# A nanobody against an AMP-binding enzyme C-terminal domain

The site on this bacterial AMP-binding enzyme C-terminal domain-containing protein posed a problem of mixed chemistry. Its nonpolar residues lay among long, positively charged side chains and polar groups, on a helix and the loops beside it. A binder had to cover the greasy surface while leaving the charges with either a partner or access to water.

Target sequence: MIISGGENIHPVEIEDVLARHAGVKDVAVIGEPDEKWGERVVAFVVPASALTADALDQHCRASGDLANFKRPRRFVFVAAIPKTASGKILRRLLRHGQYTEVRP

Starting nanobody (VHH), 118 residues: QVQLQESGGGLVQAGGSLRLSCAASGSVSSIDMTGWYRQAPGKEREFVAAIISGGSTFYADSVKGRFTISRDNAKNTVYLQMNSLKPEDTAVYYCAVLLVGDDDPEYWGQGTQVTVSS

Structure prediction before any mutation:
Amino acid sequence: MIISGGENIHPVEIEDVLARHAGVKDVAVIGEPDEKWGERVVAFVVPASALTADALDQHCRASGDLANFKRPRRFVFVAAIPKTASGKILRRLLRHGQYTEVRP
Amino acid sequence: QVQLQESGGGLVQAGGSLRLSCAASGSVSSIDMTGWYRQAPGKEREFVAAIISGGSTFYADSVKGRFTISRDNAKNTVYLQMNSLKPEDTAVYYCAVLLVGDDDPEYWGQGTQVTVSS
Repeated sequence: MIISGGENIHPVEIEDVLARHAGVKDVAVIGEPDEKWGERVVAFVVPASALTADALDQHCRASGDLANFKRPRRFVFVAAIPKTASGKILRRLLRHGQYTEVRP
Repeated sequence: QVQLQESGGGLVQAGGSLRLSCAASGSVSSIDMTGWYRQAPGKEREFVAAIISGGSTFYADSVKGRFTISRDNAKNTVYLQMNSLKPEDTAVYYCAVLLVGDDDPEYWGQGTQVTVSS
């Protein structure tokens, strides 16, 4: 759970919205420290095709399912999301910088 | 519930090597990830290395190429081989486990002191 500006944000809610975009192969959402809000939303995206942060932001805005404070403030394009053998996202490894950034 | 016993810390000269051990007992079949963390005086605890149940390994940039994490499933023990040690590696080293269903490590060892002299 992410807490931003005193609001509770569940990563899965945002991940579900982002996963609907055809250019998204895989996604994981975390909170990162922010001086103003406590935490801000960051999305890690494995692209399936050419993809931009602006396209994903427009997708989130168009969905109608996310309040403004829940939309990611930053998108990071990565080669893979670290997971257990059972498929559980290891968000703490993302917080520890354990990913390879790519150009979408 | 899981119990963790760390060992292998000590004093070593720069350029030297140490091997840390983290022996786990109890509900060991539930372990998804075992990680090593370290904390130097006055600093936040930082990630060093991890090994997950599928065998994949992860390393902080500061230790990549010098440290190797490995697991002996027969002994329920995770090792951290630390080579080419530097004074900035001086810290208390903690092992921690993430169990199936958990988001954060719930079980931490007591820590073992590693001191690297110049």

The structures and binding effects described here, however plausible, were computed and not measured. Residues are numbered sequentially along each chain, without an antibody numbering scheme.

In the starting model, the binder's M33, F47 and F58 gathered around the target's L93, and its I52 rested on the target's L90. Framework residue Y37 hydrogen-bonded to the target's H96, while D104 in CDR3 formed salt bridges with the target's R92 and R95. Each candidate was made from the best design so far and compared with it.

## CDR2 and the flanks of CDR3

The first candidate combined the replacements F58M and L98V. In CDR2, the binder's F58 lay against the target's P82, L93 and Q98, while L98 in CDR3 only grazed the target's K88 and L90. Edited this way, the binder was predicted to bind much less strongly, and the starting design was retained. No reliable pose emerged, so there were no new contacts to inspect. Losing a flat aromatic ring or shortening residue 98 could each have loosened the fit, and this pair could not separate them.

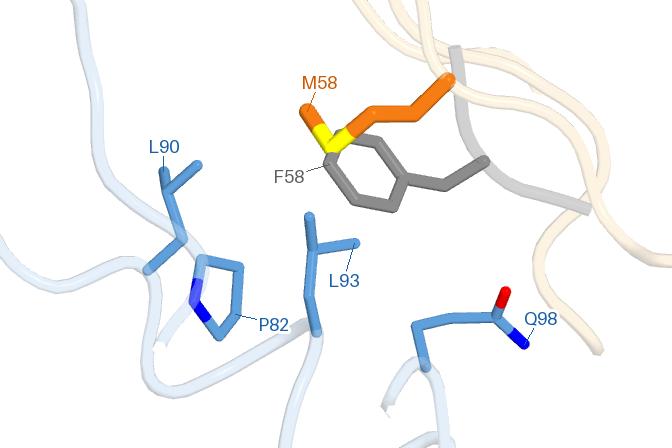
F58M beside the target's P82, L90, L93 and Q98, with the old side chain gray, the new one orange and target residues blue, as in the other close-ups. Here and below, any dashes link polar atoms that lie close in one sampled model; the text counts only contacts that most of the models share.

L99I moved the branch point of a CDR3 side chain that just brushed the target's K88. The predicted binding verdict was steady, and leucine stayed. Isoleucine made the same faint contact, while the binder's D104 stopped resting against the target's R92. This side chain probably contributed too little to the interface for its exact shape to matter.

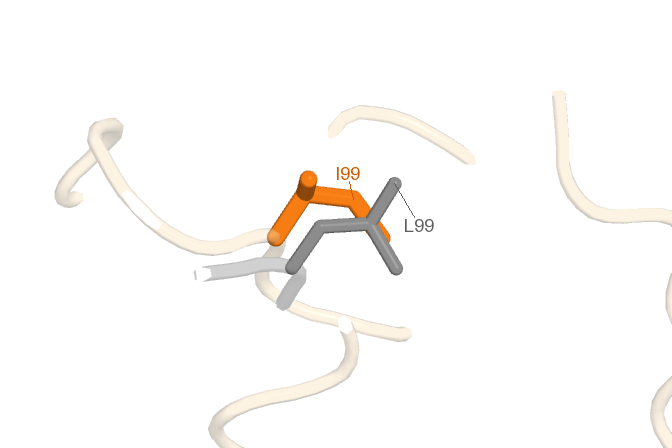
L99I in the binder, with no target residue close enough to be drawn.

A50V enlarged a CDR2 residue whose methyl group lightly touched the target's L93. The replacement lowered predicted affinity sharply and was discarded. The variant could not be placed on the target with confidence. A light contact evidently did not guarantee spare room, and the branched valine may have crowded a spot closely fitted to alanine.

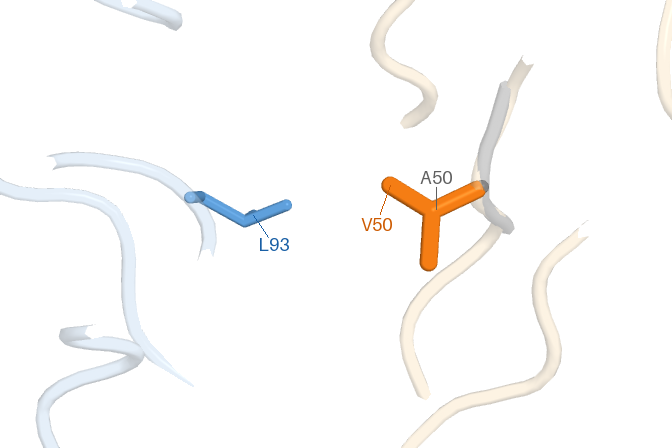
A50V in the binder, next to the target's L93.

F58K and P105R came together, replacing the ring that covered the target's P82, L93 and Q98 and the CDR3 proline that leaned on the target's R92. For this variant, the modelled interface bound far worse, and neither replacement was kept. Again there was no dependable pose. Both changes put positive charge where nonpolar side chains had been, on a target face that was already basic, but the damage could not be divided between them.

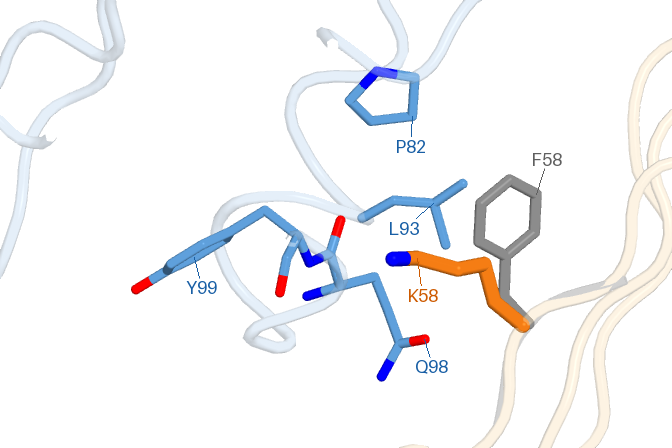
F58K near the target's P82, L93, Q98 and Y99, with the variant laid onto the earlier design's pose.

## The surface around the target's L90, R92 and L93

P105I changed only the proline that leaned on the target's R92. Its predicted effect on binding was an improvement, and this candidate became the best design so far. I105 kept the contact with R92, and the backbone of the binder's L99 gained a hydrogen bond to the target's K88. Arginine has a nonpolar stalk beneath its charged tip, which isoleucine may have covered well. Removing proline's backbone constraint may also have let CDR3 settle differently.

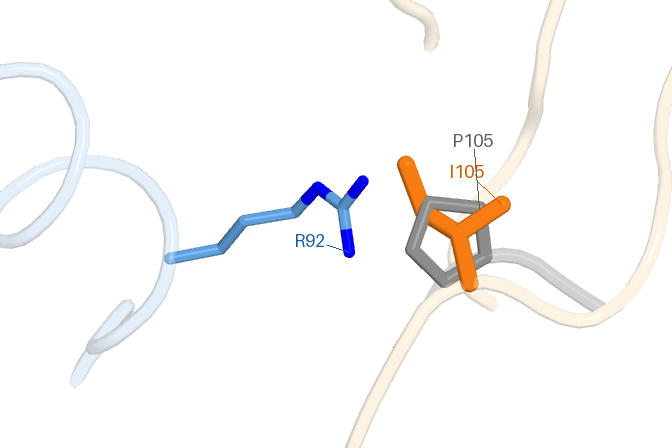
P105I in the binder, beside the target's R92.

M33F put a ring in place of the flexible CDR1 methionine that lay on the target's L93. With this replacement the binder was expected to bind less strongly, so methionine stayed. F33 reached the target's R92 as well as L93, and the binder's D103 gained a salt bridge to the target's K88. However, K88 lost its salt bridge with the binder's D32 and its hydrogen bond to the L99 backbone, and R92 lost its salt bridge with the binder's D104. The rigid ring seemed to gain contact at the expense of the surrounding polar network.

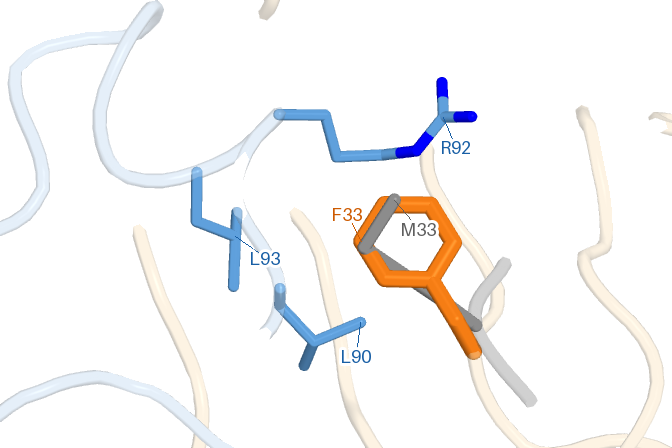
M33F in the binder, with the target's L90, R92 and L93.

I52F replaced the CDR2 isoleucine seated on the target's L90. The computed verdict was that binding worsened greatly, and the candidate was dropped. No trustworthy pose was found. Since both side chains are hydrophobic, shape was the likelier cause: a broad ring may not have fitted where a compact, branched chain had.

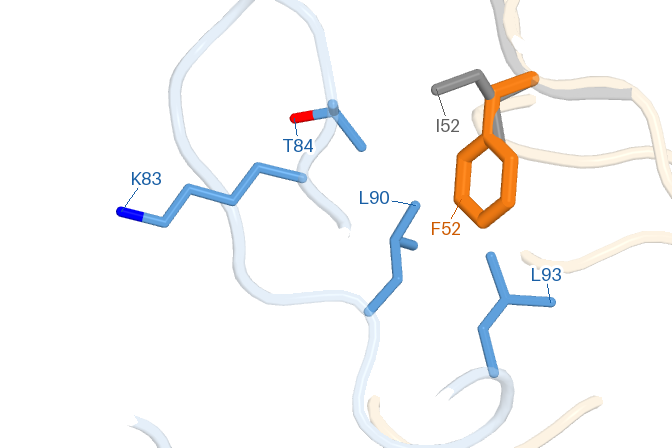
I52F near the target's K83, T84, L90 and L93, with the variant laid onto the earlier design's pose.

F58Y and I105Y introduced tyrosine at the binder's contact with the target's P82, L93 and Q98 and at its contact with the target's R92. Together they lowered predicted affinity and were not carried forward. Each tyrosine touched the same residues as its predecessor, and the binder's M33 additionally reached the target's L90. The contacts did not explain the decline, and neither replacement could be blamed individually.

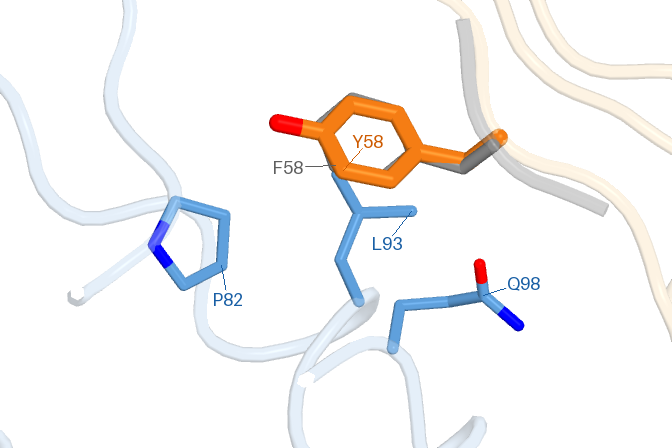
F58Y in the binder, with the target's P82, L93 and Q98.

A50G removed the methyl group that skimmed the target's L93. The interface of this variant was predicted to bind far worse, so alanine remained. As with valine, no convincing pose was obtained. Glycine may have left a gap or made the strand too flexible. With a larger and a smaller residue both faring badly, position 50 appeared to have a narrow size requirement.

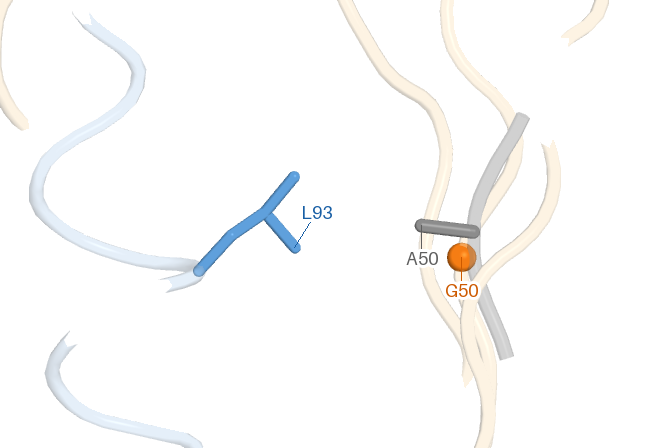
A50G in the binder, next to the target's L93.

## CDR3 beside the target's K88 and R92

I105R exchanged the isoleucine resting on the target's R92 for an arginine. Judged against the best design so far, the predicted effect was a reduction in binding, and isoleucine was kept. R105 hardly met R92, which instead contacted the binder's E106 and formed a salt bridge with it. The binder lost both the salt bridge from D104 to R92 and the hydrogen bond from the D102 backbone to the target's K88. Repulsion between the arginines, along with poorer nonpolar contact, plausibly rearranged the loop.

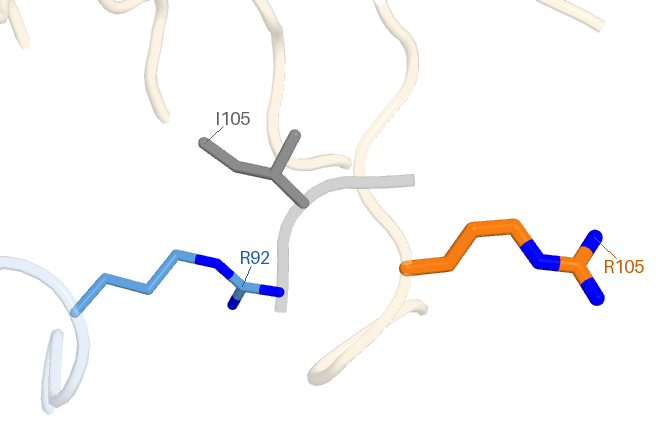
I105R beside the target's R92, with the old binder laid onto the new pose.

I105G took away that same side chain from the target's R92 altogether. The edited binder was predicted to bind much less strongly and was set aside. G105 made no consistent contact with the target, and the D102 hydrogen bond and D104 salt bridge disappeared again. New salt bridges, from the binder's D103 and E106 to the target's K88 and R92 respectively, did not compensate. This suggested that a side chain at 105 both covered R92 and helped hold CDR3 in shape.

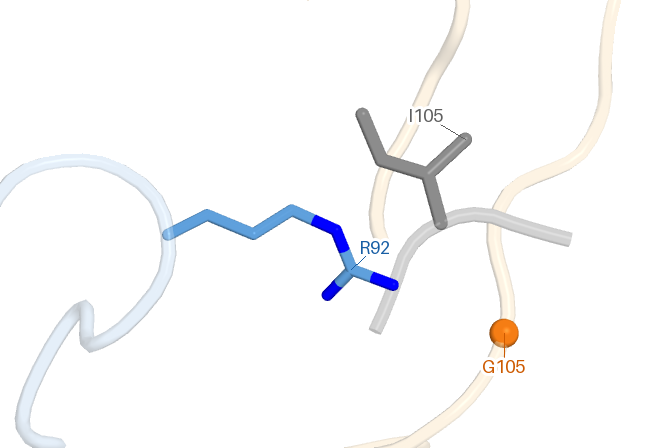
I105G beside the target's R92, with the old binder laid onto the new pose.

L98I altered the branching of the binder residue that grazed the target's K88 and L90. The predicted verdict was improved binding, and I98 joined I105 in the best design so far. Isoleucine kept those light contacts and also brushed the target's R92. So modest a change in contacts explained little, although branching near the backbone may have steadied the base of CDR3.

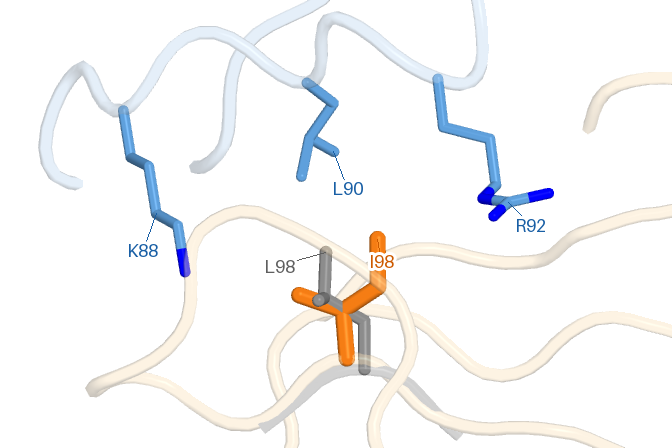
L98I in the binder, with the target's K88, L90 and R92.

## The target's loops at T84, K88 and Q98

S53D and G54T changed adjacent CDR2 residues. Serine had only skimmed the target's T84 and A85, and glycine had no lasting contact. The pair raised predicted affinity, and both were carried forward. D53 and T54 each settled against T84 and A85, and D53 hydrogen-bonded to the backbone of A85. The larger polar side chains probably filled out a loosely covered edge of the site, though their separate contributions were not established.

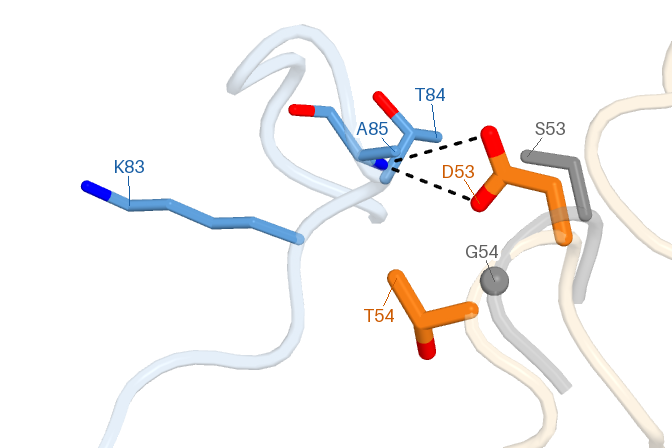
S53D and G54T in the binder, with the target's K83, T84 and A85.

D102Q removed a negative charge from a CDR3 residue whose backbone hydrogen-bonded to the target's K88. In the prediction, this variant bound no differently, and aspartate was left in place. Q102 made the same hydrogen bond, presumably because a main-chain interaction did not depend on the side chain's charge.

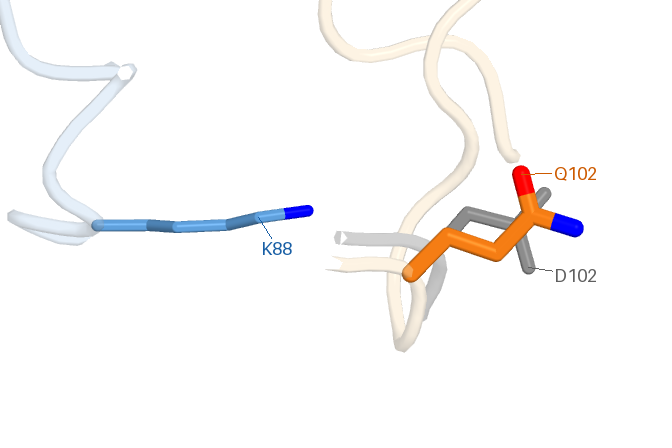
D102Q in the binder, near the target's K88.

The next candidate carried D32N and Y59H. In CDR1, D32 lay against the target's T84 and formed a salt bridge with K88, while Y59 in CDR2 bonded through its backbone to the target's Q98. The predicted effect on binding was roughly neutral, and neither replacement was adopted. N32 stayed on T84 without the salt bridge, and H59 preserved the backbone bond. The binder's L99 and D102 lost their hydrogen bonds to K88, and D104 no longer lay against the target's R92. Meanwhile the binder's M33 gained contact with the target's L90 and R92, and I98 pressed closer to R92. These gains may have offset the losses.

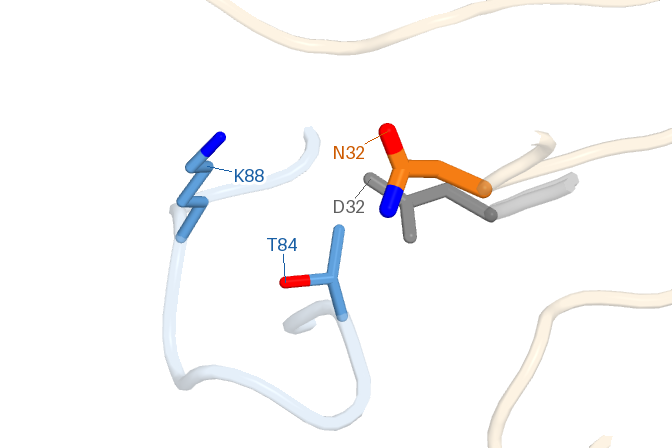
D32N in the binder, with the target's T84 and K88.

T54D and I105P replaced the threonine on the target's T84 and A85 and restored proline in place of the isoleucine on the target's R92. With both changes, the binder was expected to bind less strongly, and they were rejected. D54 merely grazed A85, and the binder's D53 no longer rested on that residue. P105 still contacted R92, against which the binder's I98 now also lay. Adjacent aspartates may have repelled each other, but proline had already proved less favorable than isoleucine and could have accounted for the decline.

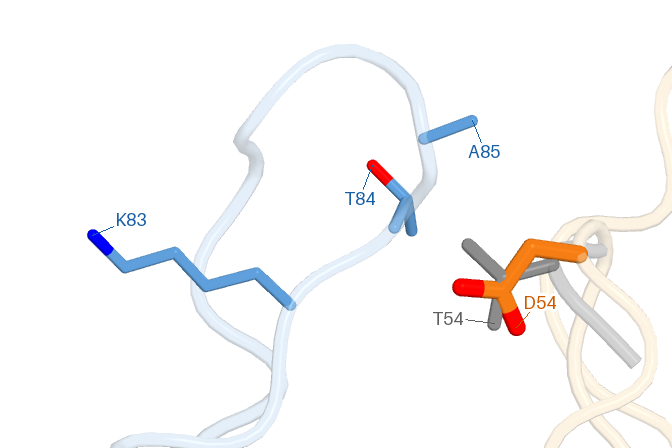
T54D in the binder, with the target's K83, T84 and A85.

F58K was then made alone, removing the ring from the target's P82, L93 and Q98. The computed verdict was far worse binding, and phenylalanine stayed. The variant had no reliable pose, and this time the result belonged to a single replacement. A flexible, charged lysine was probably a poor cover for the nonpolar surfaces of P82 and L93.

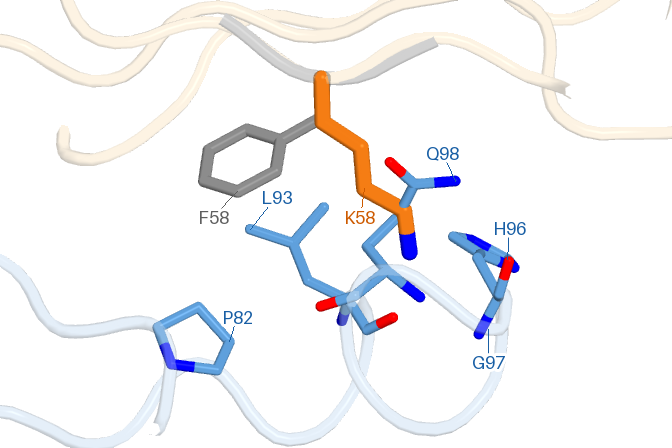
F58K near the target's P82, L93, H96, G97 and Q98, with the variant laid onto the earlier design's pose.

Y59K put lysine at the neighboring binder position, whose backbone hydrogen-bonded to the target's Q98. It left predicted affinity about unchanged and was not taken up. K59 retained the bond. Lysine was likely tolerated here, unlike at 58, because this residue met the target through its main chain.

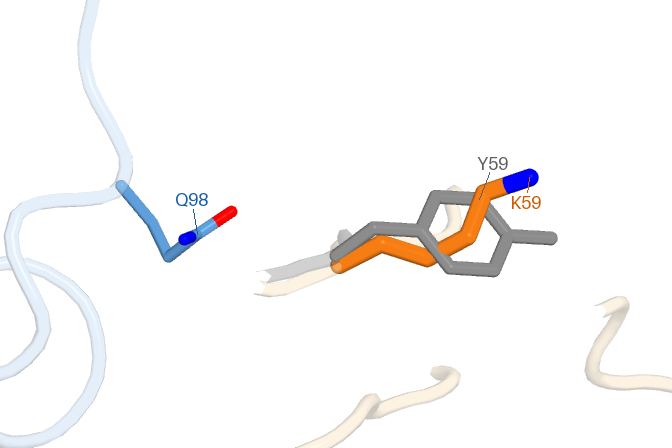
Y59K in the binder, beside the target's Q98.

## The assembled interface

The best design overall carried S53D, G54T, L98I and P105I. It was predicted to bind far better than the starting nanobody, and its interface was modelled with confidence.

Final sequence: QVQLQESGGGLVQAGGSLRLSCAASGSVSSIDMTGWYRQAPGKEREFVAAIIDTGSTFYADSVKGRFTISRDNAKNTVYLQMNSLKPEDTAVYYCAVILVGDDDIEYWGQGTQVTVSS

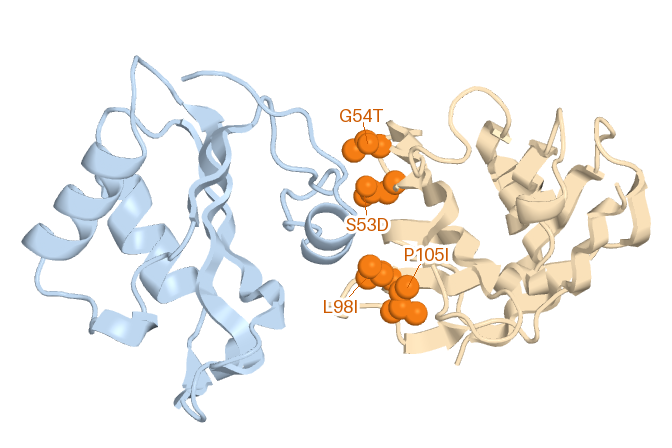
The whole final complex, with the target pale blue, the binder pale orange and side chains that differ from the start shown as orange spheres.

## What this target wants from a binder

The predictions favored a closely fitted nonpolar center over the target's P82, L90 and L93, with phenylalanine at binder position 58, flexible methionine at 33, compact isoleucine at 52 and alanine at 50. Framework residues Y37 and F47 covered the target's H96 in the final model but were never varied.

Around that center, the predictions favored isoleucine at binder positions 98 and 105, the latter lying on the target's R92 alongside a salt bridge from the binder's D104. The binder's D53 and T54, taken as a pair, suited the target's T84 and A85. Binder positions 59, 99 and 102 bonded through their backbones and tolerated the replacements tried, and the salt bridge from D32 appeared dispensable in the one paired candidate that replaced it.

The changes to avoid, by these predictions, were phenylalanine at binder position 33 or 52, a larger or smaller residue at 50, positive charge at 58 or 105, and glycine at 105. New salt bridges did not rescue candidates that disturbed the existing fit.